The surface our binder covers, on a target known as Nonstructural protein, combines strands rich in phenylalanine, loops carrying prolines, and helical stretches with a mix of polar and nonpolar side chains.

Here is the target: MIFKIFAIYDQKAGAYLPPFFLPTDGMATRTFSDCVNKEDHQFHAHPADYTLFGLGEFDDETAAIIPFEVVKSYGTGVEFIDQPPPEI

And here is our starting minibinder, 73 residues long: QSKISMKARLDLMEAQIDNIEEGLKSGELSKKEFVRALNLIYANTMAVLREVIGEELPEIKKRRQKKSKREYS

A model of the two together, with the target as the first chain:
């Protein structure tokens, strides 16, 4: 099975969080969005500091890692802030 | 040089699990694909759990096994 490889860059730390693997880009963008929109999550507190990147692919049968020629930016947490419902 | 809290890392892993579960429910993932994805997430979850729970886990595990008969039935 081919997985996509993702990592979240922490701009304040100047470092990536440990990479993670999901079957699709859509699952990864939803995963990041869920954290960004969780009120007690650090991604919610500082959404501009965190960027989701796609790094490449991983084949779980051969252990092959195929990096993308250019890492794919999905945007910072600011781009993933859902429009909050009308609130008092 | 701390990156993010352990809680934030666990919430990130929980979100990964939630999204592959939705993929299974929607038919985006087959059962085989779901199990393979879960195994990768599970390996990372176990590493984090060993870091957090290594200090407390024996006591929590003991309480859950012994005192939670009613809760498990």
């Amino acid at each position: 099975m081919i997985f996509k490889i993702f990592a979240i860059y922490d701009q304040k730390a100047g470092a990536y969080l440990p990479p993670f693997f999901l079957p699709t880009d859509g699952m990864a963008t939803r995963t990041f969005s869920d954290c960004v929109n969780k009120e007690d999550h650090q991604f919610h507190a500082h959404p501009a500091d965190y960027t989701l990147f796609g790094l490449g692919e991983f084949d779980d049968e051969t252990a092959a890692i195929i990096p993308f020629e250019v890492v794919k930016s999905y945007g910072t947490g600011v781009e993933f802030i859902d429009q909050p419902p009308p609130e008092i | 040089q701390s990156k993010i809290s352990m809680k934030a890392r666990l919430d990130l892993m929980e979100a990964q699990i939630d999204n592959i579960e939705e993929g299974l429910k929607s038919g985006e993932l087959s059962k085989k694909e779901f199990v393979r994805a879960l195994n990768l997430i599970y390996a990372n979850t176990m590493a984090v759990l060993r870091e957090v729970i290594g200090e407390e886990l024996p006591e929590i595990k003991k309480r859950r096994q012994k005192k939670s008969k009613r809760e498990y039935s």

The binder's opening loop and first helix run along target residues that include Q42, H41, T31 and F20, while its second helix covers the target's F3, F21 and F58. We compare each mutant with the parent sequence, meaning the best design up to that point. Nothing here has been assayed; all structures and effects on binding are a model's predictions.

## Mutant 1: R9W

We begin in the first helix with R9W, and the predicted effect is strongly positive. Arginine only grazes the target's P18, whereas tryptophan rests against it. Aromatic faces pair well with proline rings, which plausibly explains the gain. Elsewhere, binder L12 and N44 reach target F20 and F21, although binder E28 loses its salt bridge to target R30. We carry W9 forward.

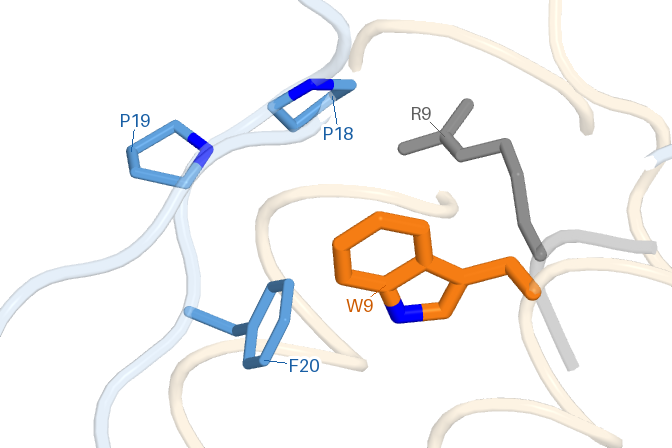
R9W, with the old side chain in gray, the new one in orange, and target P18, P19 and F20 in blue. In every panel, a dashed line is a polar contact in that particular model; the text follows the consensus of the predictions, so the two can differ.

## Mutant 2: A37K and V52T

This second-helix pair, A37K and V52T, comes out far behind in the prediction. In the parent sequence, A37 sits against target F3 and P23, and V52 skims target P18. The mutant cannot be placed reliably, so we have no new contacts to read. A long, charged lysine may not fit the alanine's nonpolar niche, but we cannot separate the substitutions.

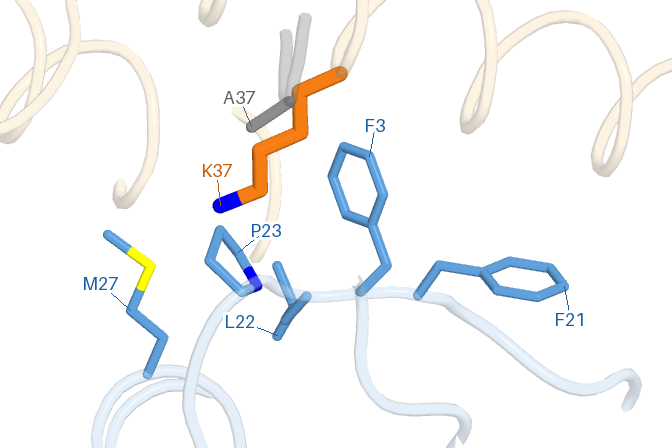
A37K beside target F3, F21 and P23.

## Mutant 3: D11S and Q16I

Combining D11S and Q16I in the first helix is computed to be highly unfavorable. Serine stays against target H41 but gives up the aspartate's salt bridge to target K38. Isoleucine keeps the glutamine's contacts with target F20 and L22 and adds T31. The binder also loses its K7 salt bridge to target D40 and its backbone hydrogen bonds to target Q42, so the polar losses may outweigh the extra packing.

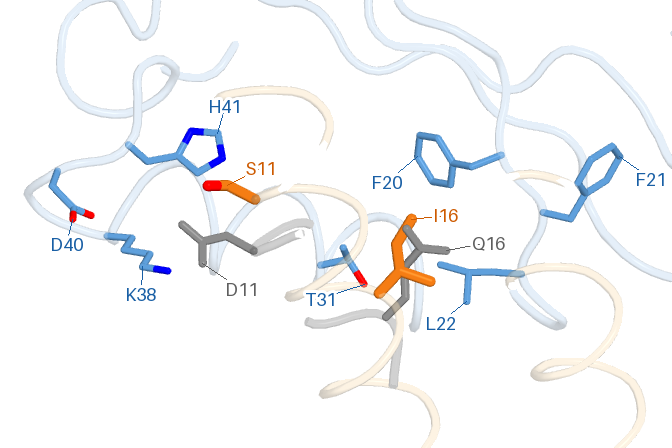
D11S and Q16I with target F20, L22, T31, K38 and H41.

## Mutant 4: I20F

For I20F, also in the first helix, the predicted effect is strongly negative. Isoleucine lies just within reach of target L22, P23 and M27. With phenylalanine, the model finds no trustworthy arrangement of the complex. Perhaps the rigid ring needs more room than there is: a light contact need not mean an empty pocket.

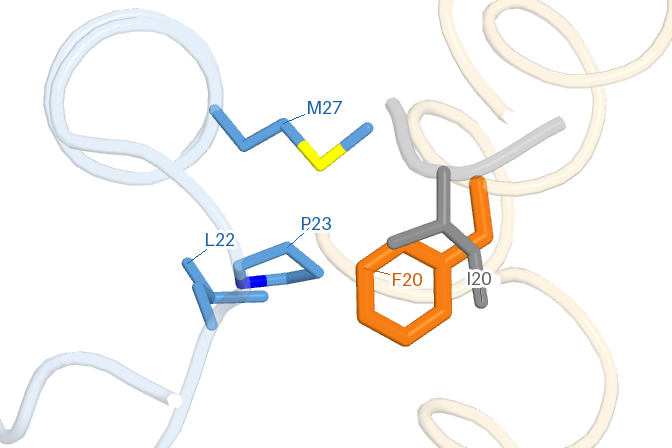
I20F near target L22, P23 and M27.

## Mutant 5: A8V and N19I

The first-helix substitutions A8V and N19I together come out behind in the prediction. Valine contacts target Q42 and F43, but the alanine's backbone hydrogen bond to target H41 disappears, as do those from the binder's opening loop to Q42. Isoleucine stays against target M27 and R30, yet cannot make the asparagine's hydrogen bonds to T31 and D34. Either substitution could be responsible.

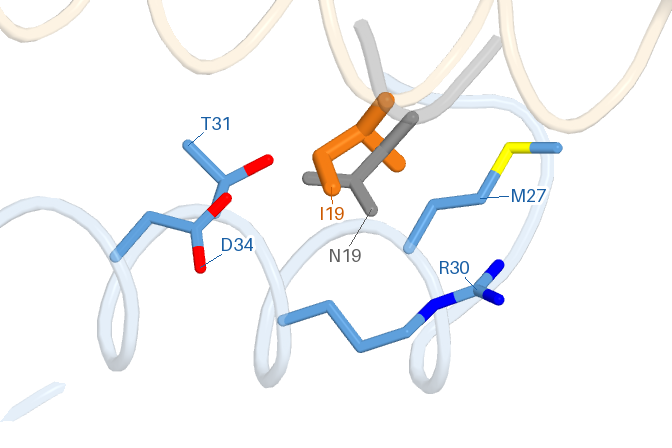
N19I among target M27, R30, T31 and D34.

## Mutant 6: L12Y and E33F

Now we change both helices, with L12Y in the first and E33F in the second, and the result is computed to be very unfavorable. Tyrosine retains the leucine's contacts with target F20 and C35 and adds I8, T31 and F43. Phenylalanine extends beyond the glutamate's partner, target M1, to F3 and P23. So more contact is no guarantee. Burying the tyrosine hydroxyl may be costly, as may the lost salt bridge between binder D11 and target K38.

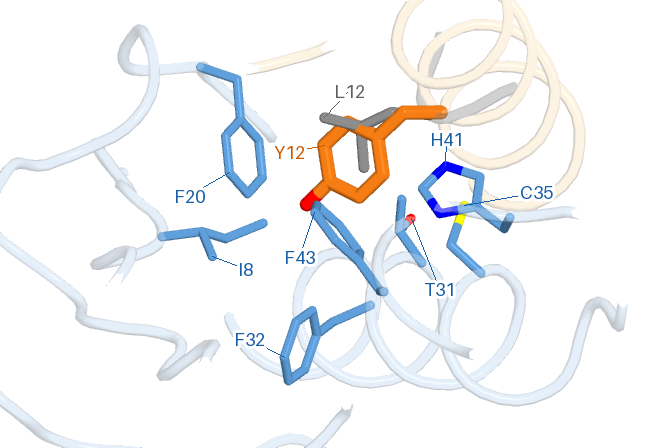
L12Y with target I8, F20, T31, C35 and F43.

## Mutant 7: E22S

E22S, late in the first helix, comes out level in the prediction. Glutamate makes only glancing contact with target R30, and serine has no lasting partner on the target. Despite the opposite charges, that glutamate apparently contributes little. The parent sequence stays as it is.

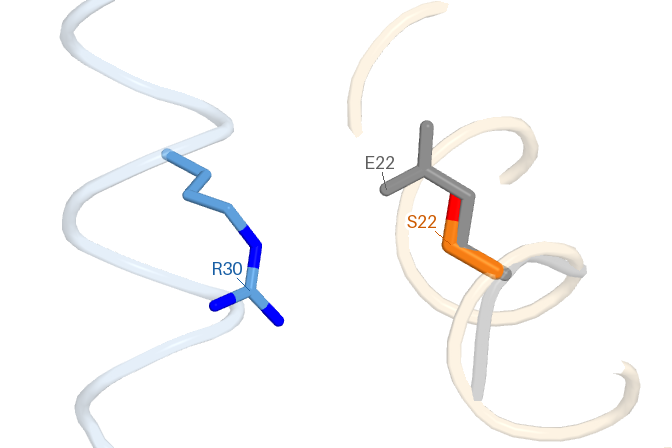
E22S next to target R30.

## Mutant 8: L40W and N44S

In the second helix, L40W with N44S has a large negative predicted effect. Leucine nestles among target F3, F21 and F58, while tryptophan misses F21. Asparagine also touches F21 and hydrogen-bonds to the backbone of target P19, which the shorter serine hardly reaches. Both positions thus let go of F21, a likely cost that we cannot assign to just one.

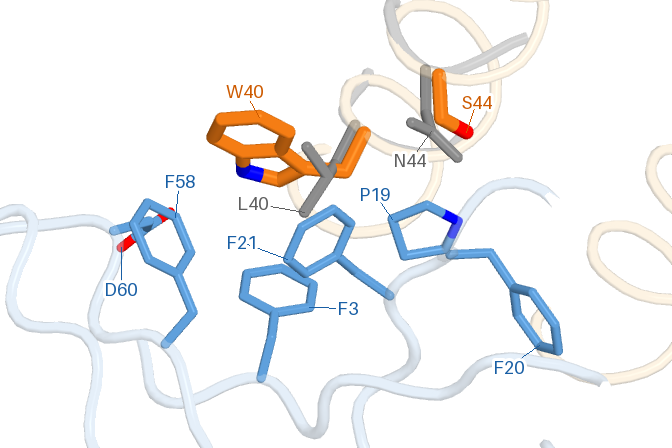
L40W and N44S with target F3, P19, F21 and F58.

## Mutant 9: E33L

On its own, E33L in the second helix is computed to be unfavorable. Both glutamate and leucine lie against target M1, so the contacts offer no explanation. One possibility is that this position is partly exposed to water and suits a charged side chain.

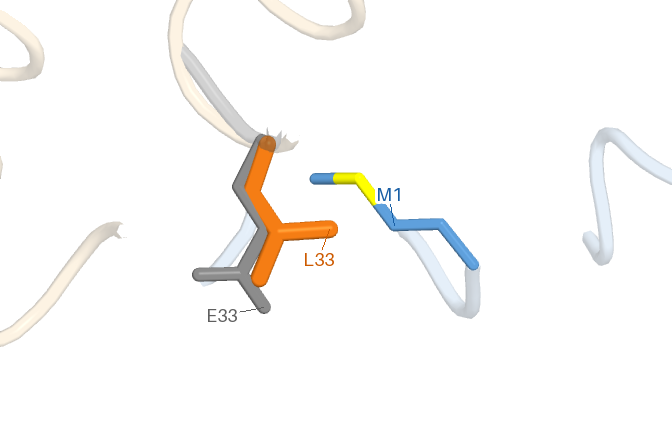
E33L beside target M1.

## Mutant 10: A8P

Early in the first helix, A8P comes out far behind in the prediction. Proline touches target Q42 but loses the alanine's packing and backbone hydrogen bond with target H41. Binder K3 and S5 lose their backbone bonds to Q42 too. The valine mutant lacks the same bonds, which suggests that this segment seats best with alanine. Proline, having no amide hydrogen, may also disturb the helix.

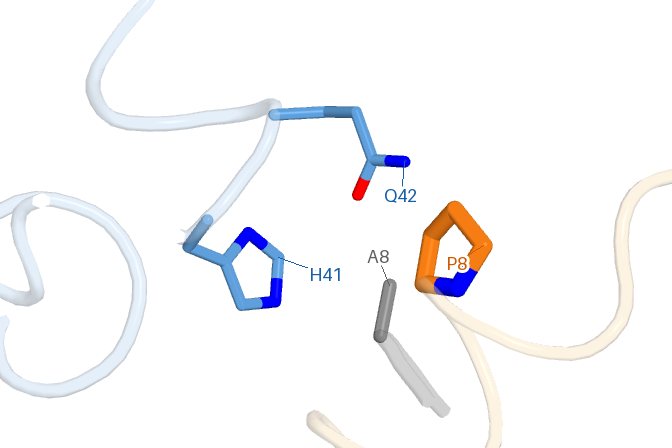
A8P with target H41 and Q42.

## Mutant 11: N19E and E22R

Further along that helix, N19E with E22R comes out ahead in the prediction. Glutamate remains against target M27 and R30 but drops the asparagine's hydrogen bonds to T31 and D34. Arginine puts a positive charge near R30, itself positive. Meanwhile, binder L12 gains target T31 and binder A37 loses target P23. These contacts do not readily explain the improvement. Both substitutions join W9 in the parent sequence.

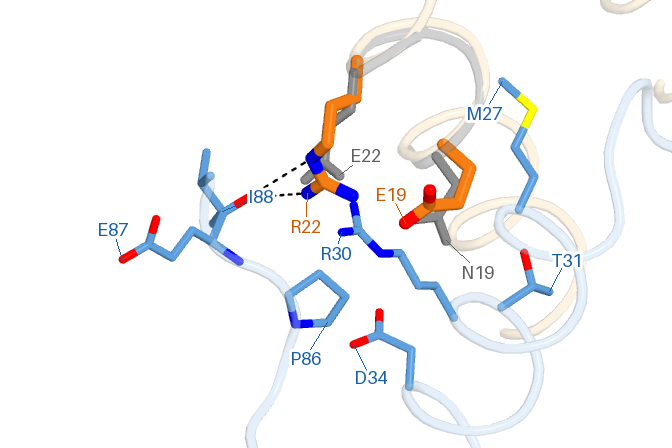
N19E and E22R with target M27, R30, T31 and D34.

## Mutant 12: A15S

A15S, in the middle of the first helix, is computed to be about neutral. Serine rests on target T31 just as alanine does. The added hydroxyl seems to fit without offering anything, and we keep alanine.

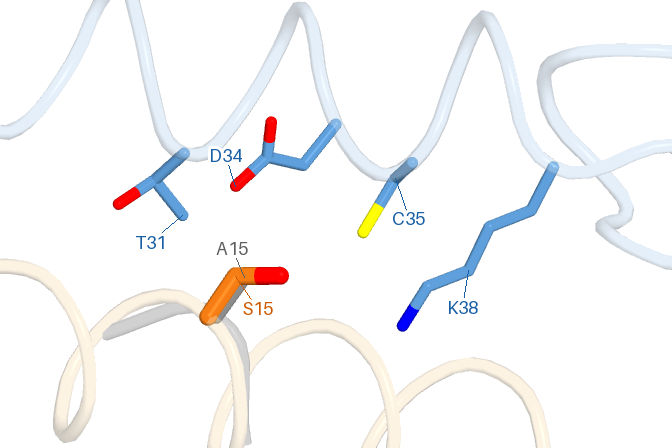
A15S near target T31, D34, C35 and K38.

## Mutant 13: A37S

With A37S in the second helix, the predicted effect is negligible. Alanine sits against target F3, whereas serine only brushes M1, F3 and P23. A small polar residue appears tolerable here, but it is not carried forward.

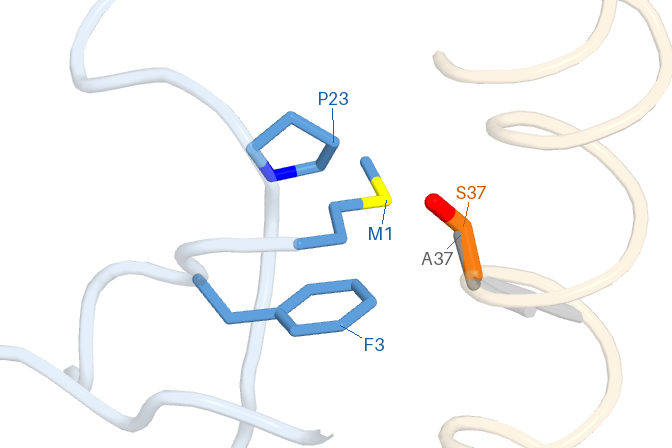
A37S among target M1, F3 and P23.

## Mutant 14: A15S and E19N

Pairing A15S with E19N in the first helix comes out roughly even in the prediction. Serine keeps the contact with target T31 and now hydrogen-bonds to target D34. The restored asparagine stays against target M27 and R30 and regains its bonds to T31 and D34. These bonds may simply repay the cost of taking polar groups out of water. The parent sequence is unchanged.

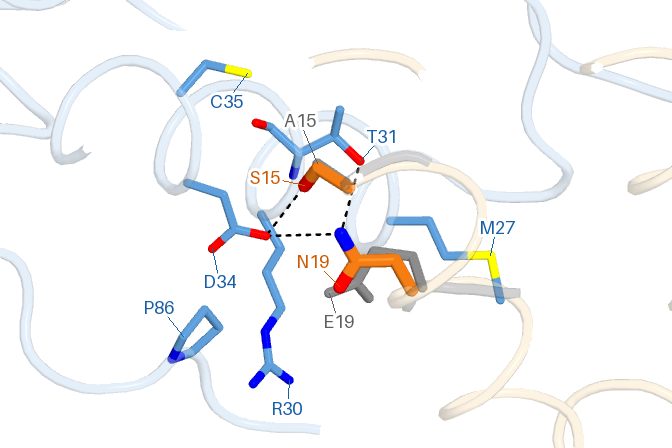
A15S and E19N with target M27, R30, T31 and D34.

## Mutant 15: E19N

E19N alone is computed to make little difference. Asparagine hydrogen-bonds to target R30, T31 and D34, while giving up the glutamate's contact with M27. Because binder R22 is still present, we can infer that the earlier paired gain owes more to E22R than to N19E, though the mechanism remains unclear. We retain E19.

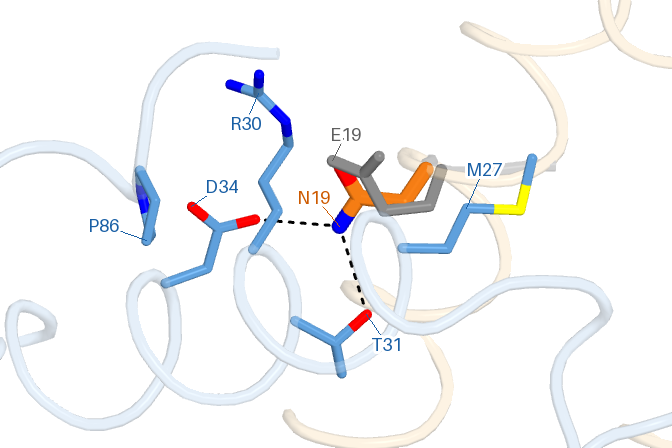
E19N beside target M27, R30, T31 and D34.

## Mutant 16: E33L

We return to E33L in the second helix, now with binder E19 and R22 present, and the predicted effect is negative. Once more, either side chain touches target M1, leaving the loss unexplained. Seeing it in both backgrounds does strengthen the case for glutamate, which stays.

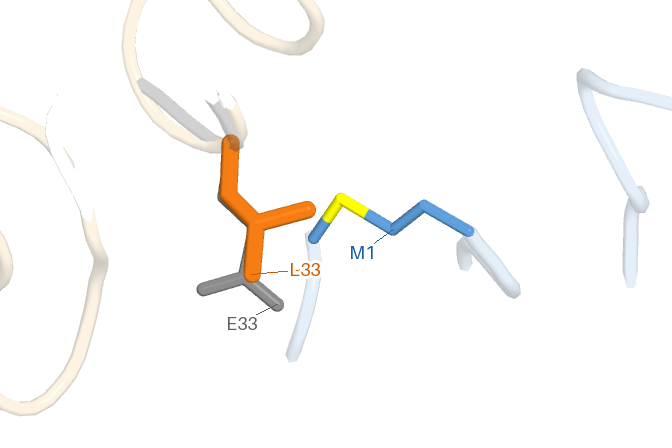
E33L next to target M1.

## What the predictions favor

The best design overall carries R9W, N19E and E22R, and comes out far ahead of the start in the prediction, with a confidently modelled interface.

Here is its sequence: QSKISMKAWLDLMEAQIDEIERGLKSGELSKKEFVRALNLIYANTMAVLREVIGEELPEIKKRRQKKSKREYS

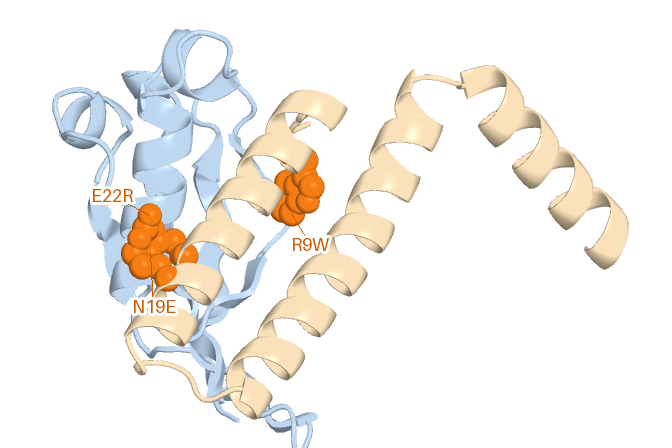
The whole final complex, with the target in pale blue, the binder in pale orange, and side chains that differ from the start as orange spheres.

So what does this target want? The predictions favor a nonpolar center of well-fitted side chains. The clearest evidence is for tryptophan at binder position 9, against target P18. Alongside it, the binder keeps leucine at 12 against target I8, F20 and C35, and leucine at 40 against target F3, F21 and F58.

Around that center, they favor preserving the polar anchors. Alanine at binder position 8 goes with intact backbone bonds to target H41 and Q42. Binder D11 pairs with target K38, and binder N44 bonds to the backbone of target P19, though the evidence for both comes from paired substitutions. On the binder, glutamate is preferred at 33 and apparently arginine at 22. Positions 15 and 37 accept alanine or serine, and 19 accepts glutamate or asparagine.

The predictions argue against proline at binder position 8, phenylalanine at 20 and leucine at 33. Less certainly, since each comes with another substitution, they also discourage valine at 8, lysine at 37 and large aromatics at 12, 33 and 40.